# Mutating a nanobody against an SMI1/KNR4 family protein

The starting design is a 121-residue nanobody modelled against an SMI1/KNR4 family protein from Mucilaginibacter, which it meets with all three CDR loops and a framework tryptophan. Every structure and binding outcome here comes from computation rather than experiment.

Target sequence: MHLIKSITDIINYLKNQLHETDITLYAGATDLEIYEFEISAGVKLPDDIRQFYQFTNGFMSDEDLFRIVPLNELIHSNSLYIAEFLIYSDLWELIINPAENNYYEITCTDKDQNKLVLTTSFFEFIQHFLIGGVFEKDGLYDWTNAIAAKNRK

Starting design: QVQLQESGGGLVQPGSSLRLSCAASGFTFSKYSMAWVRQAPGKGPEWVSSISASERKIWYATSVKGRFSISRDNPSKTLYLQMNSLRPEDSAVYYCARIARDEQGRFVMYRGQGTQVTVSS

In silico complex, binder last:
């Protein structure tokens, strides 16, 4: 089991263990691509998310039908959707708060249209995908259900 | 040319079972994730189930989990959906879909003509 505590740990895992996954990495985002995103979105990328996108401008998994989307695909109307599962099925939103030192949340919307905050740490989001993909034990949906159950208490 | 031909639909009573088949041709079947999508009258499409090329990753929509079972036979280029304990709300046209990527790496669907499933007393 990998001890993952940071986005740097995620990056090192992807560098060293890619052959253990079905993940295809995009090329890292250029400074220009990041600048153009920040202008279009009206926010600056949080430091850990910037570090990740400099390493890889997103990635895809054919087996899990999942993507971390490239910077030029994040902006959708008034929202930033950083990840997707299937065509038209599930989206994960990145919410950046510039007034709070670029504090951010990664959220999803349940079937009743309620917003659920999953994490404030991008590495944790990716870690759950690496452990169980979208649907397996300790994956994204298992984790989401655990958070939802805790919030109902 | 990608060709997907669904069969096995019909009119059945609640609680019945049906097995849908999808014959695929015109592509290397074993290299693609496959899915079942259904569309009821007046509603948008709904993803029902998917199975990865390796068969190791299988997903079910909550509405069908425990009742439906997806499988594939790569040598015969055939996708299956076993539907048990059918309910009236399962009535729809069921489409077989091949999941591919566009030039930007975004997932896209190619689907067949569909087979009608009607669950009515």
């Amino acid at each position: 089991m990998h001890l993952i505590k940071s986005i740097t740990d995620i990056i090192n895992y992807l560098k060293n263990q890619l052959h253990e996954t079905d993940i295809t990495l995009y090329a890292g985002a250029t400074d220009l691509e990041i600048y153009e995103f920040e202008i279009s979105a009206g926010v600056k990328l949080p430091d850990d998310i910037r570090q990740f996108y400099q390493f890889t401008n997103g990635f895809m998994s054919d087996e899990d039908l999942f993507r971390i989307v490239p910077l030029n695909e994040l902006i959708h109307s008034n929202s930033l959707y950083i990840a997707e599962f299937l065509i038209y099925s599930d989206l994960w939103e990145l919410i950046i708060n510039p007034a709070e030192n670029n504090y951010y949340e990664i959220t999803c919307t349940d079937k009743d249209q309620n917003k659920l905050v999953l994490t404030t740490s991008f590495f944790e989001f990716i870690q759950h995908f690496l452990i169980g993909g979208v649907f397996e034990k300790d994956g994204l949906y298992d984790w989401t259900n655990a958070i939802a159950a805790k919030n109902r208490k | 040319q990608v060709q997907l031909q669904e069969s096995g639909g019909g009119l059945v009573q609640p609680g019945s079972s049906l097995r849908l088949s999808c014959a695929a041709s015109g592509f290397t079947f074993s290299k693609y994730s496959m899915a079942w999508v259904r569309q009821a009258p007046g509603k948008g499409p709904e993803w029902v189930s998917s199975i990865s090329a390796s068969e190791r990753k299988i997903w079910y929509a909550t509405s069908v989990k425990g009742r439906f079972s997806i499988s594939r036979d790569n040598p015969s280029k055939t996708l299956y959906l076993q539907m048990n304990s059918l309910r009236p709300e399962d009535s729809a046209v069921y489409y077989c879909a091949r999941i591919a990527r566009d030039e930007q790496g975004r997932f896209v669907m190619y689907r067949g003509q569909g087979t009608q499933v009607t669950v009515s007393s």

Numbering is sequential along each chain, not by an antibody scheme. The binder's Ser33, Ser52, Ser54, Lys57 and Arg101 make polar contacts with the target's acidic stretch, Asp62 to Asp64. Binder Trp47, Trp59, Ile99 and Phe107 cover hydrophobic target residues Leu65, Phe66, Phe85, Leu86, Ile87 and Phe135. Each step mutates the best binder so far, the incumbent.

## 1. Ser52Asn and Arg101Trp

Ser52 in CDR2 hydrogen-bonds to target Glu63, while Arg101 in CDR3 lies against target Met60 and forms a salt bridge with Asp62. Predicted engagement falls sharply, and the starting design stays. No reliable pose emerges; the bulkier replacements may disturb polar pairing along the acidic stretch.

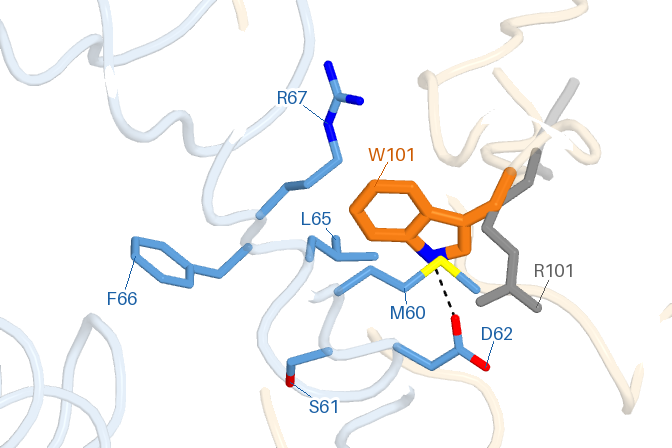
Arg101Trp (old side chain gray, new orange) beside target Met60, Asp62 and Leu65 (blue). The close-ups each come from a single predicted structure, whose polar contacts are dashed; the text follows the consensus of the predictions, so the two can differ.

## 2. Ser52Lys and Trp59Val

In CDR2, Ser52 bonds to target Glu63 and Trp59 covers target Phe85, Leu86 and Phe135. The variant is predicted to bind far more loosely than the incumbent. Its placement is uncertain, but valine probably covers too little hydrophobic surface, and lysine may fit poorly despite its complementary charge.

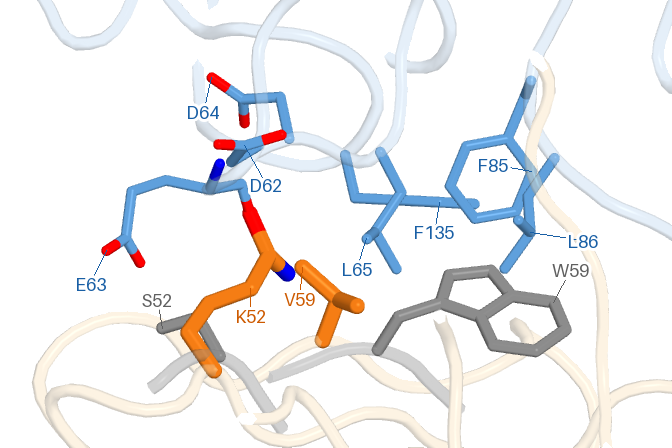
Trp59Val and Ser52Lys with target Glu63, Phe85, Leu86 and Phe135.

## 3. Ser54Ala and Gln104Tyr

Ser54 in CDR2 hydrogen-bonds to target Glu63, and the backbone of Gln104 in CDR3 to target Tyr26. The variant is expected to associate less readily than the incumbent and is dropped. Its contacts are unresolved. Losing the serine hydroxyl is a plausible cost, though the tyrosine may contribute.

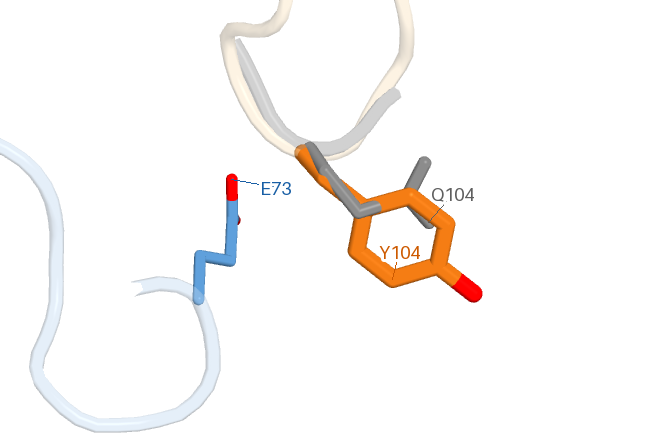
Gln104Tyr with target Glu73.

## 4. Arg101Ile and Met109Ser

In CDR3, Arg101 contacts target Met60 and Asp62, while Met109 grazes target Ile87. After these mutations, the modelled binder holds on more tightly and becomes the incumbent.

Ile101 retains target Met60 without the salt bridge, and Ser109 remains peripheral. Binder Gly105 gains a backbone hydrogen bond to target Tyr26, and Phe107 reaches target Met60. These gains may offset the lost charge pair, but neither mutation is tested alone.

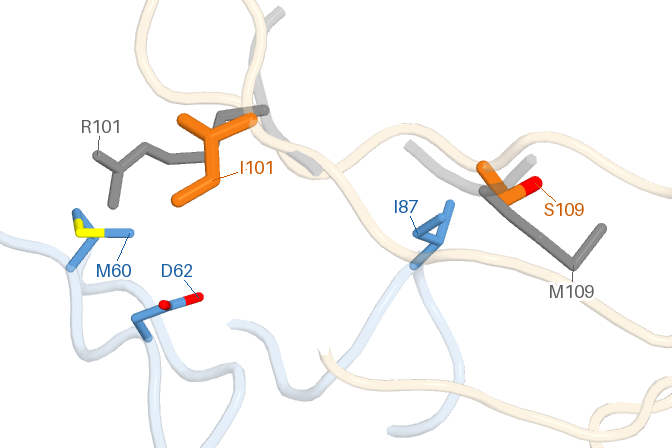
Arg101Ile and Met109Ser with target Met60, Asp62 and Ile87.

## 5. Ile99Leu and Gly105Ala

In CDR3, Ile99 now rests on target Leu86, and Gly105 bonds to target Tyr26. Computed engagement is greatly reduced relative to the incumbent, with no dependable pose. Altered branching at 99, or reduced backbone freedom at 105, could distort the loop.

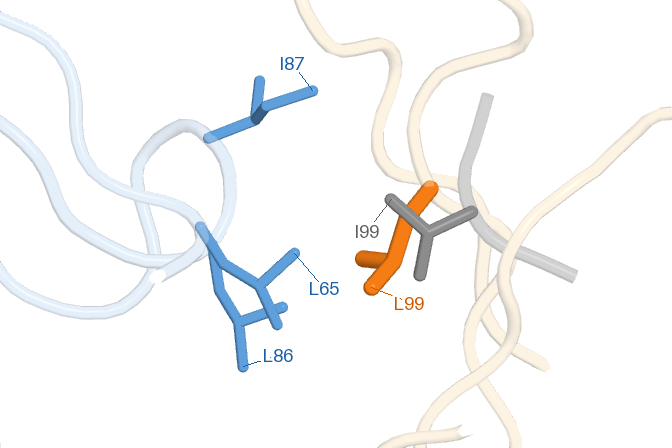
Ile99Leu with target Leu65, Leu86 and Ile87.

## 6. Ala100Ser and Ile101Arg

Ala100 in CDR3 has no consistent partner, while Ile101 touches target Met60. The pair yields tighter predicted binding and is carried forward.

Arg101 keeps target Met60 and restores the Asp62 salt bridge; Ser100 makes no stable contact. Binder Trp47 and Ser54 gain hydrogen bonds to target Ile87 and Glu63, respectively, and Lys57 reaches target Glu136. The salt bridge may help, or Ser100 may act indirectly through loop shape.

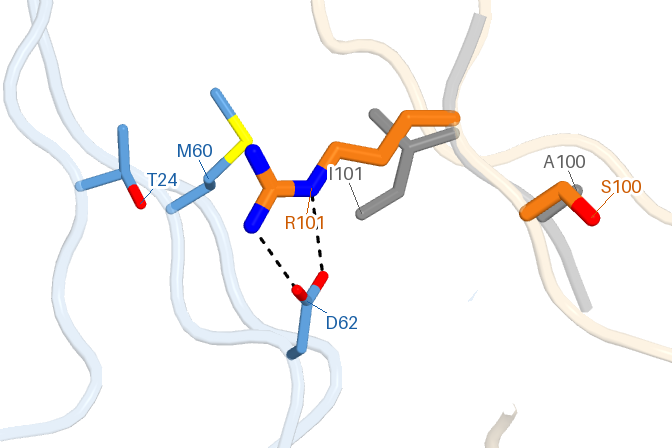
Ile101Arg and Ala100Ser with target Thr24, Met60 and Asp62.

## 7. Ser52Asp and Ser54Leu

Both CDR2 serines hydrogen-bond to target Glu63. The variant is predicted to associate far less readily than the incumbent and cannot be placed reliably. Aspartate probably repels the glutamate, while leucine's side chain offers it no hydrogen bond.

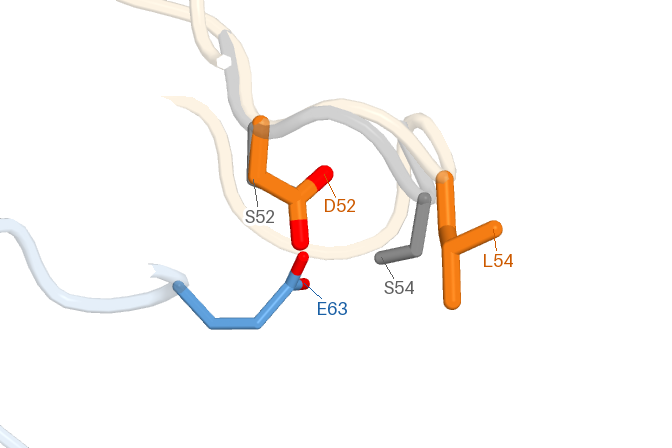
Ser52Asp and Ser54Leu, overlaid on the earlier design's pose, with target Glu63.

## 8. Arg101Trp and Phe107Gln

Arg101 meets target Met60 and Asp62; Phe107, also in CDR3, sits against target Leu65, Phe66 and Ile87. After the mutations, the modelled hold is much looser than the incumbent's.

Trp101 keeps both partners, with a hydrogen bond replacing the salt bridge. Gln107 bonds to the backbone of target Leu65 and Ile87 but leaves Phe66, and binder Trp47 loses its bond to target Ile87. The new polar contacts apparently cannot replace aromatic packing, although Trp101 may share the cost.

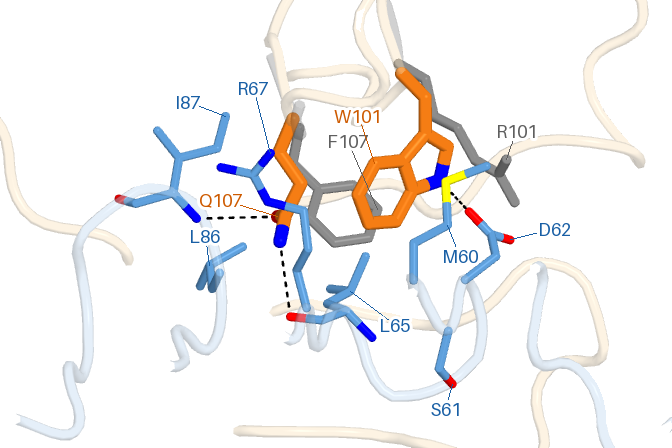
Phe107Gln and Arg101Trp with target Met60, Asp62, Leu65 and Ile87.

## 9. Tyr32Asp and Ser109Met

Tyr32 in CDR1 makes no lasting contact, and Ser109 brushes target Ile87. Predicted engagement is reduced, so the incumbent stays. Neither new residue engages steadily. Binder Trp59 trades target Phe85 for Ile87 and Tyr88, and Ser33 leaves target Leu65, suggesting an indirect shift that contacts at the mutated sites do not explain.

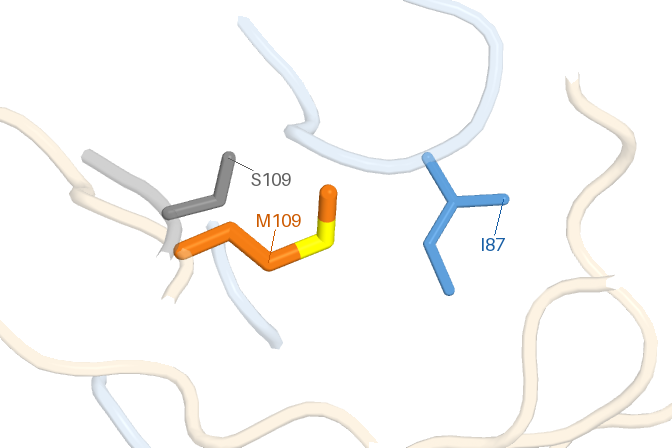
Ser109Met with target Ile87.

## 10. Trp59Met and Phe107Met

Trp59 covers target Phe85, Leu86, Phe135 and Tyr141, and Phe107 covers target Leu65, Phe66 and Ile87. Binding is expected to be far looser than the incumbent's.

Met59 touches target Asp64, Leu65, Phe85 and Phe135, and Met107 target Leu65 and Leu86, while binder Trp47 loses target Ile87. Flexible methionines preserve hydrophobicity but probably lack the shape of the flat rings.

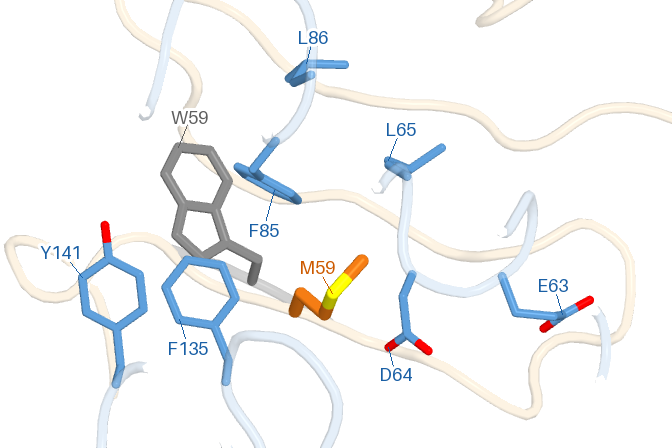
Trp59Met with target Asp64, Leu65, Phe85, Leu86, Phe135 and Tyr141.

## 11. Tyr32Asp and Arg101Ile

Tyr32 lacks a regular partner, and Arg101 contacts target Met60 and Asp62. The variant is predicted to associate more readily and becomes the incumbent.

Ile101 keeps only target Met60, Asp32 remains unengaged, and the hydrogen bonds gained by binder Trp47 and Ser54 in step 6 disappear. These contacts do not explain the gain, but the salt bridge again appears dispensable.

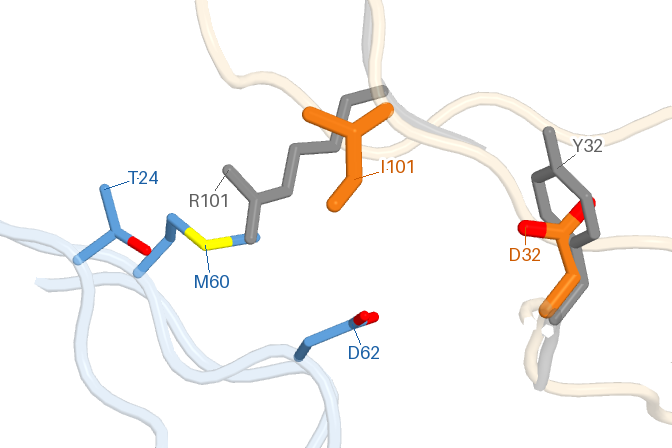
Arg101Ile and Tyr32Asp with target Thr24, Met60 and Asp62.

## 12. Ile99Ser and Ile101Ser

These CDR3 isoleucines rest on target Leu65 and Met60, respectively. With serines there, the computed hold is far weaker than the incumbent's, and the pose is uncertain. Small polar side chains likely leave this hydrophobic patch uncovered.

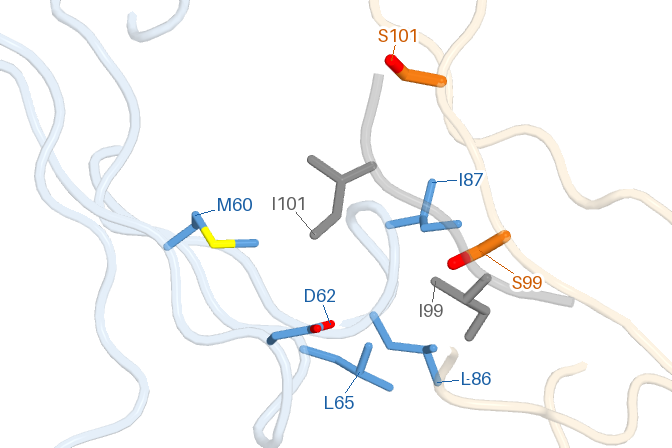
Ile99Ser and Ile101Ser, overlaid on the earlier design's pose, with target Met60, Leu65 and Leu86.

## 13. Phe107Tyr and Val108Leu

Phe107 now nestles among target Met60, Asp62, Leu65, Phe66, Arg67 and Ile87; neighboring Val108 skims target Ile87. Predicted engagement drops far below the incumbent's, leaving no trustworthy pose. The enclosed site may not accommodate a hydroxyl, though the larger leucine could also interfere.

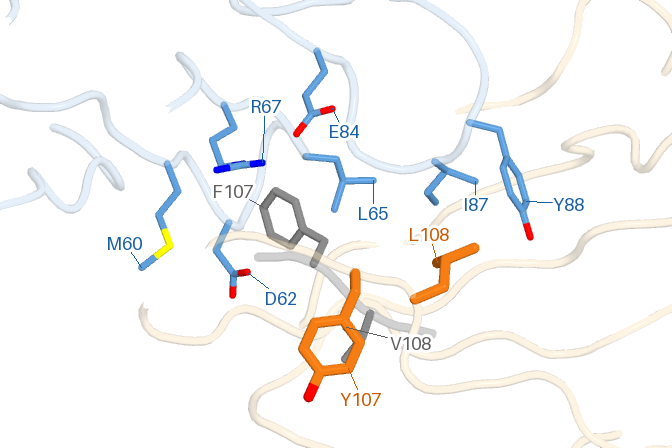
Phe107Tyr and Val108Leu with target Met60, Leu65, Arg67 and Ile87.

## 14. Ser54Asp and Arg56Lys

In CDR2, Ser54 bonds to target Glu63, and Arg56 lightly contacts target Glu63 and Glu136. Modelled binding is much looser than the incumbent's. New contacts cannot be assigned, but replacing a hydrogen-bond donor with a carboxylate beside glutamate is a likely penalty.

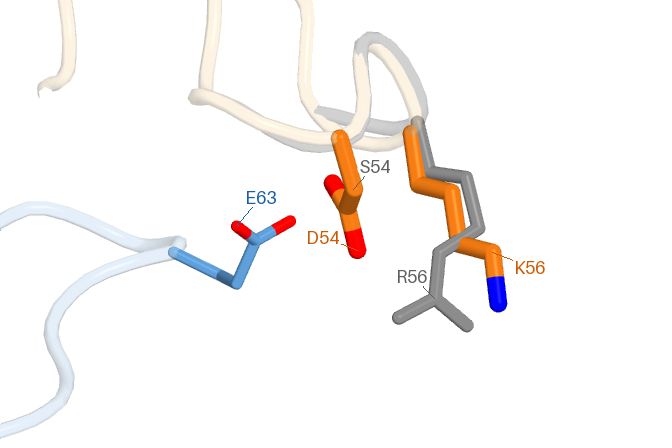
Ser54Asp and Arg56Lys, overlaid on the earlier design's pose, with target Glu63.

## 15. Ser50Ile and Phe107Lys

Ser50 in CDR2 just reaches target Leu65, part of the site around binder Phe107. The variant is expected to associate far less readily than the incumbent and finds no convincing pose. Burying lysine's charge in a largely hydrophobic site is probably costly, and isoleucine may add crowding.

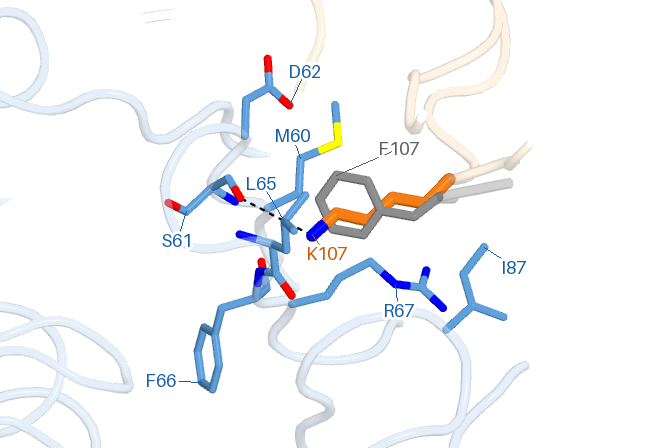
Phe107Lys with target Met60, Leu65, Phe66, Arg67 and Ile87.

## 16. Ser52Ile and Gly105Tyr

Ser52 bonds to target Glu63, and the Gly105 backbone to target Tyr26. After these mutations, the binder is predicted to hold on far more loosely than the incumbent. Its geometry is unresolved; the missing hydroxyl or a strained CDR3 could be responsible.

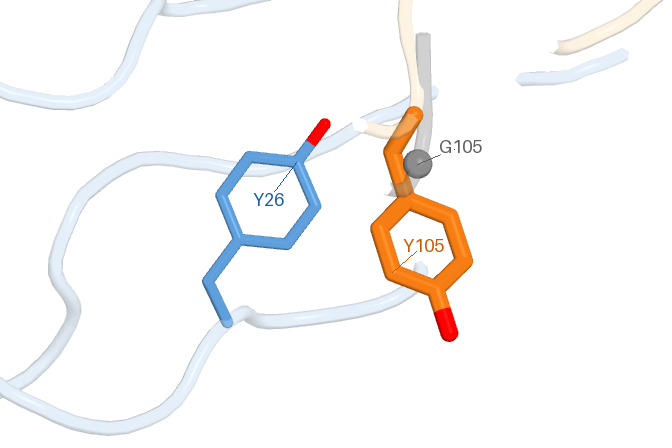
Gly105Tyr with target Tyr26.

## The final design and what the target favors

The best design comes from step 11 and carries Tyr32Asp, Ala100Ser, Arg101Ile and Met109Ser. Its predicted binding is far better than the starting design's, and its interface is modelled with confidence.

Final design: QVQLQESGGGLVQPGSSLRLSCAASGFTFSKDSMAWVRQAPGKGPEWVSSISASERKIWYATSVKGRFSISRDNPSKTLYLQMNSLRPEDSAVYYCARISIDEQGRFVSYRGQGTQVTVSS

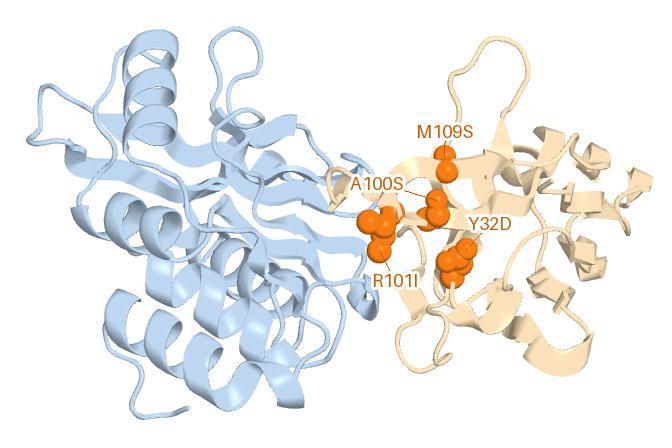
The final complex, with the target pale blue, the binder pale orange and side chains that differ from the start as orange spheres.

The predictions favor keeping aromatic rings on the target's hydrophobic surface: binder Trp59 on target Phe85, Leu86 and Phe135, and binder Phe107 among target Met60, Leu65, Phe66 and Ile87. Binder Trp47, never mutated, covers target Leu86 and Ile87, and Ile99 covers target Leu65. Binder position 101 accepts isoleucine or arginine, both reaching target Met60.

At the acidic stretch, they favor small hydroxyl donors at binder positions 52 and 54 for target Glu63, alongside the unvaried salt bridge from Lys57 to target Asp64. Binder Gly105 and Ser109 accompany every improved design. The changes to avoid appear to be acidic or bulky residues at 52 and 54, loss of the rings at 59 and 107, and polar replacements at 99 and 107. Because mutations come in pairs, each of these preferences remains an inference.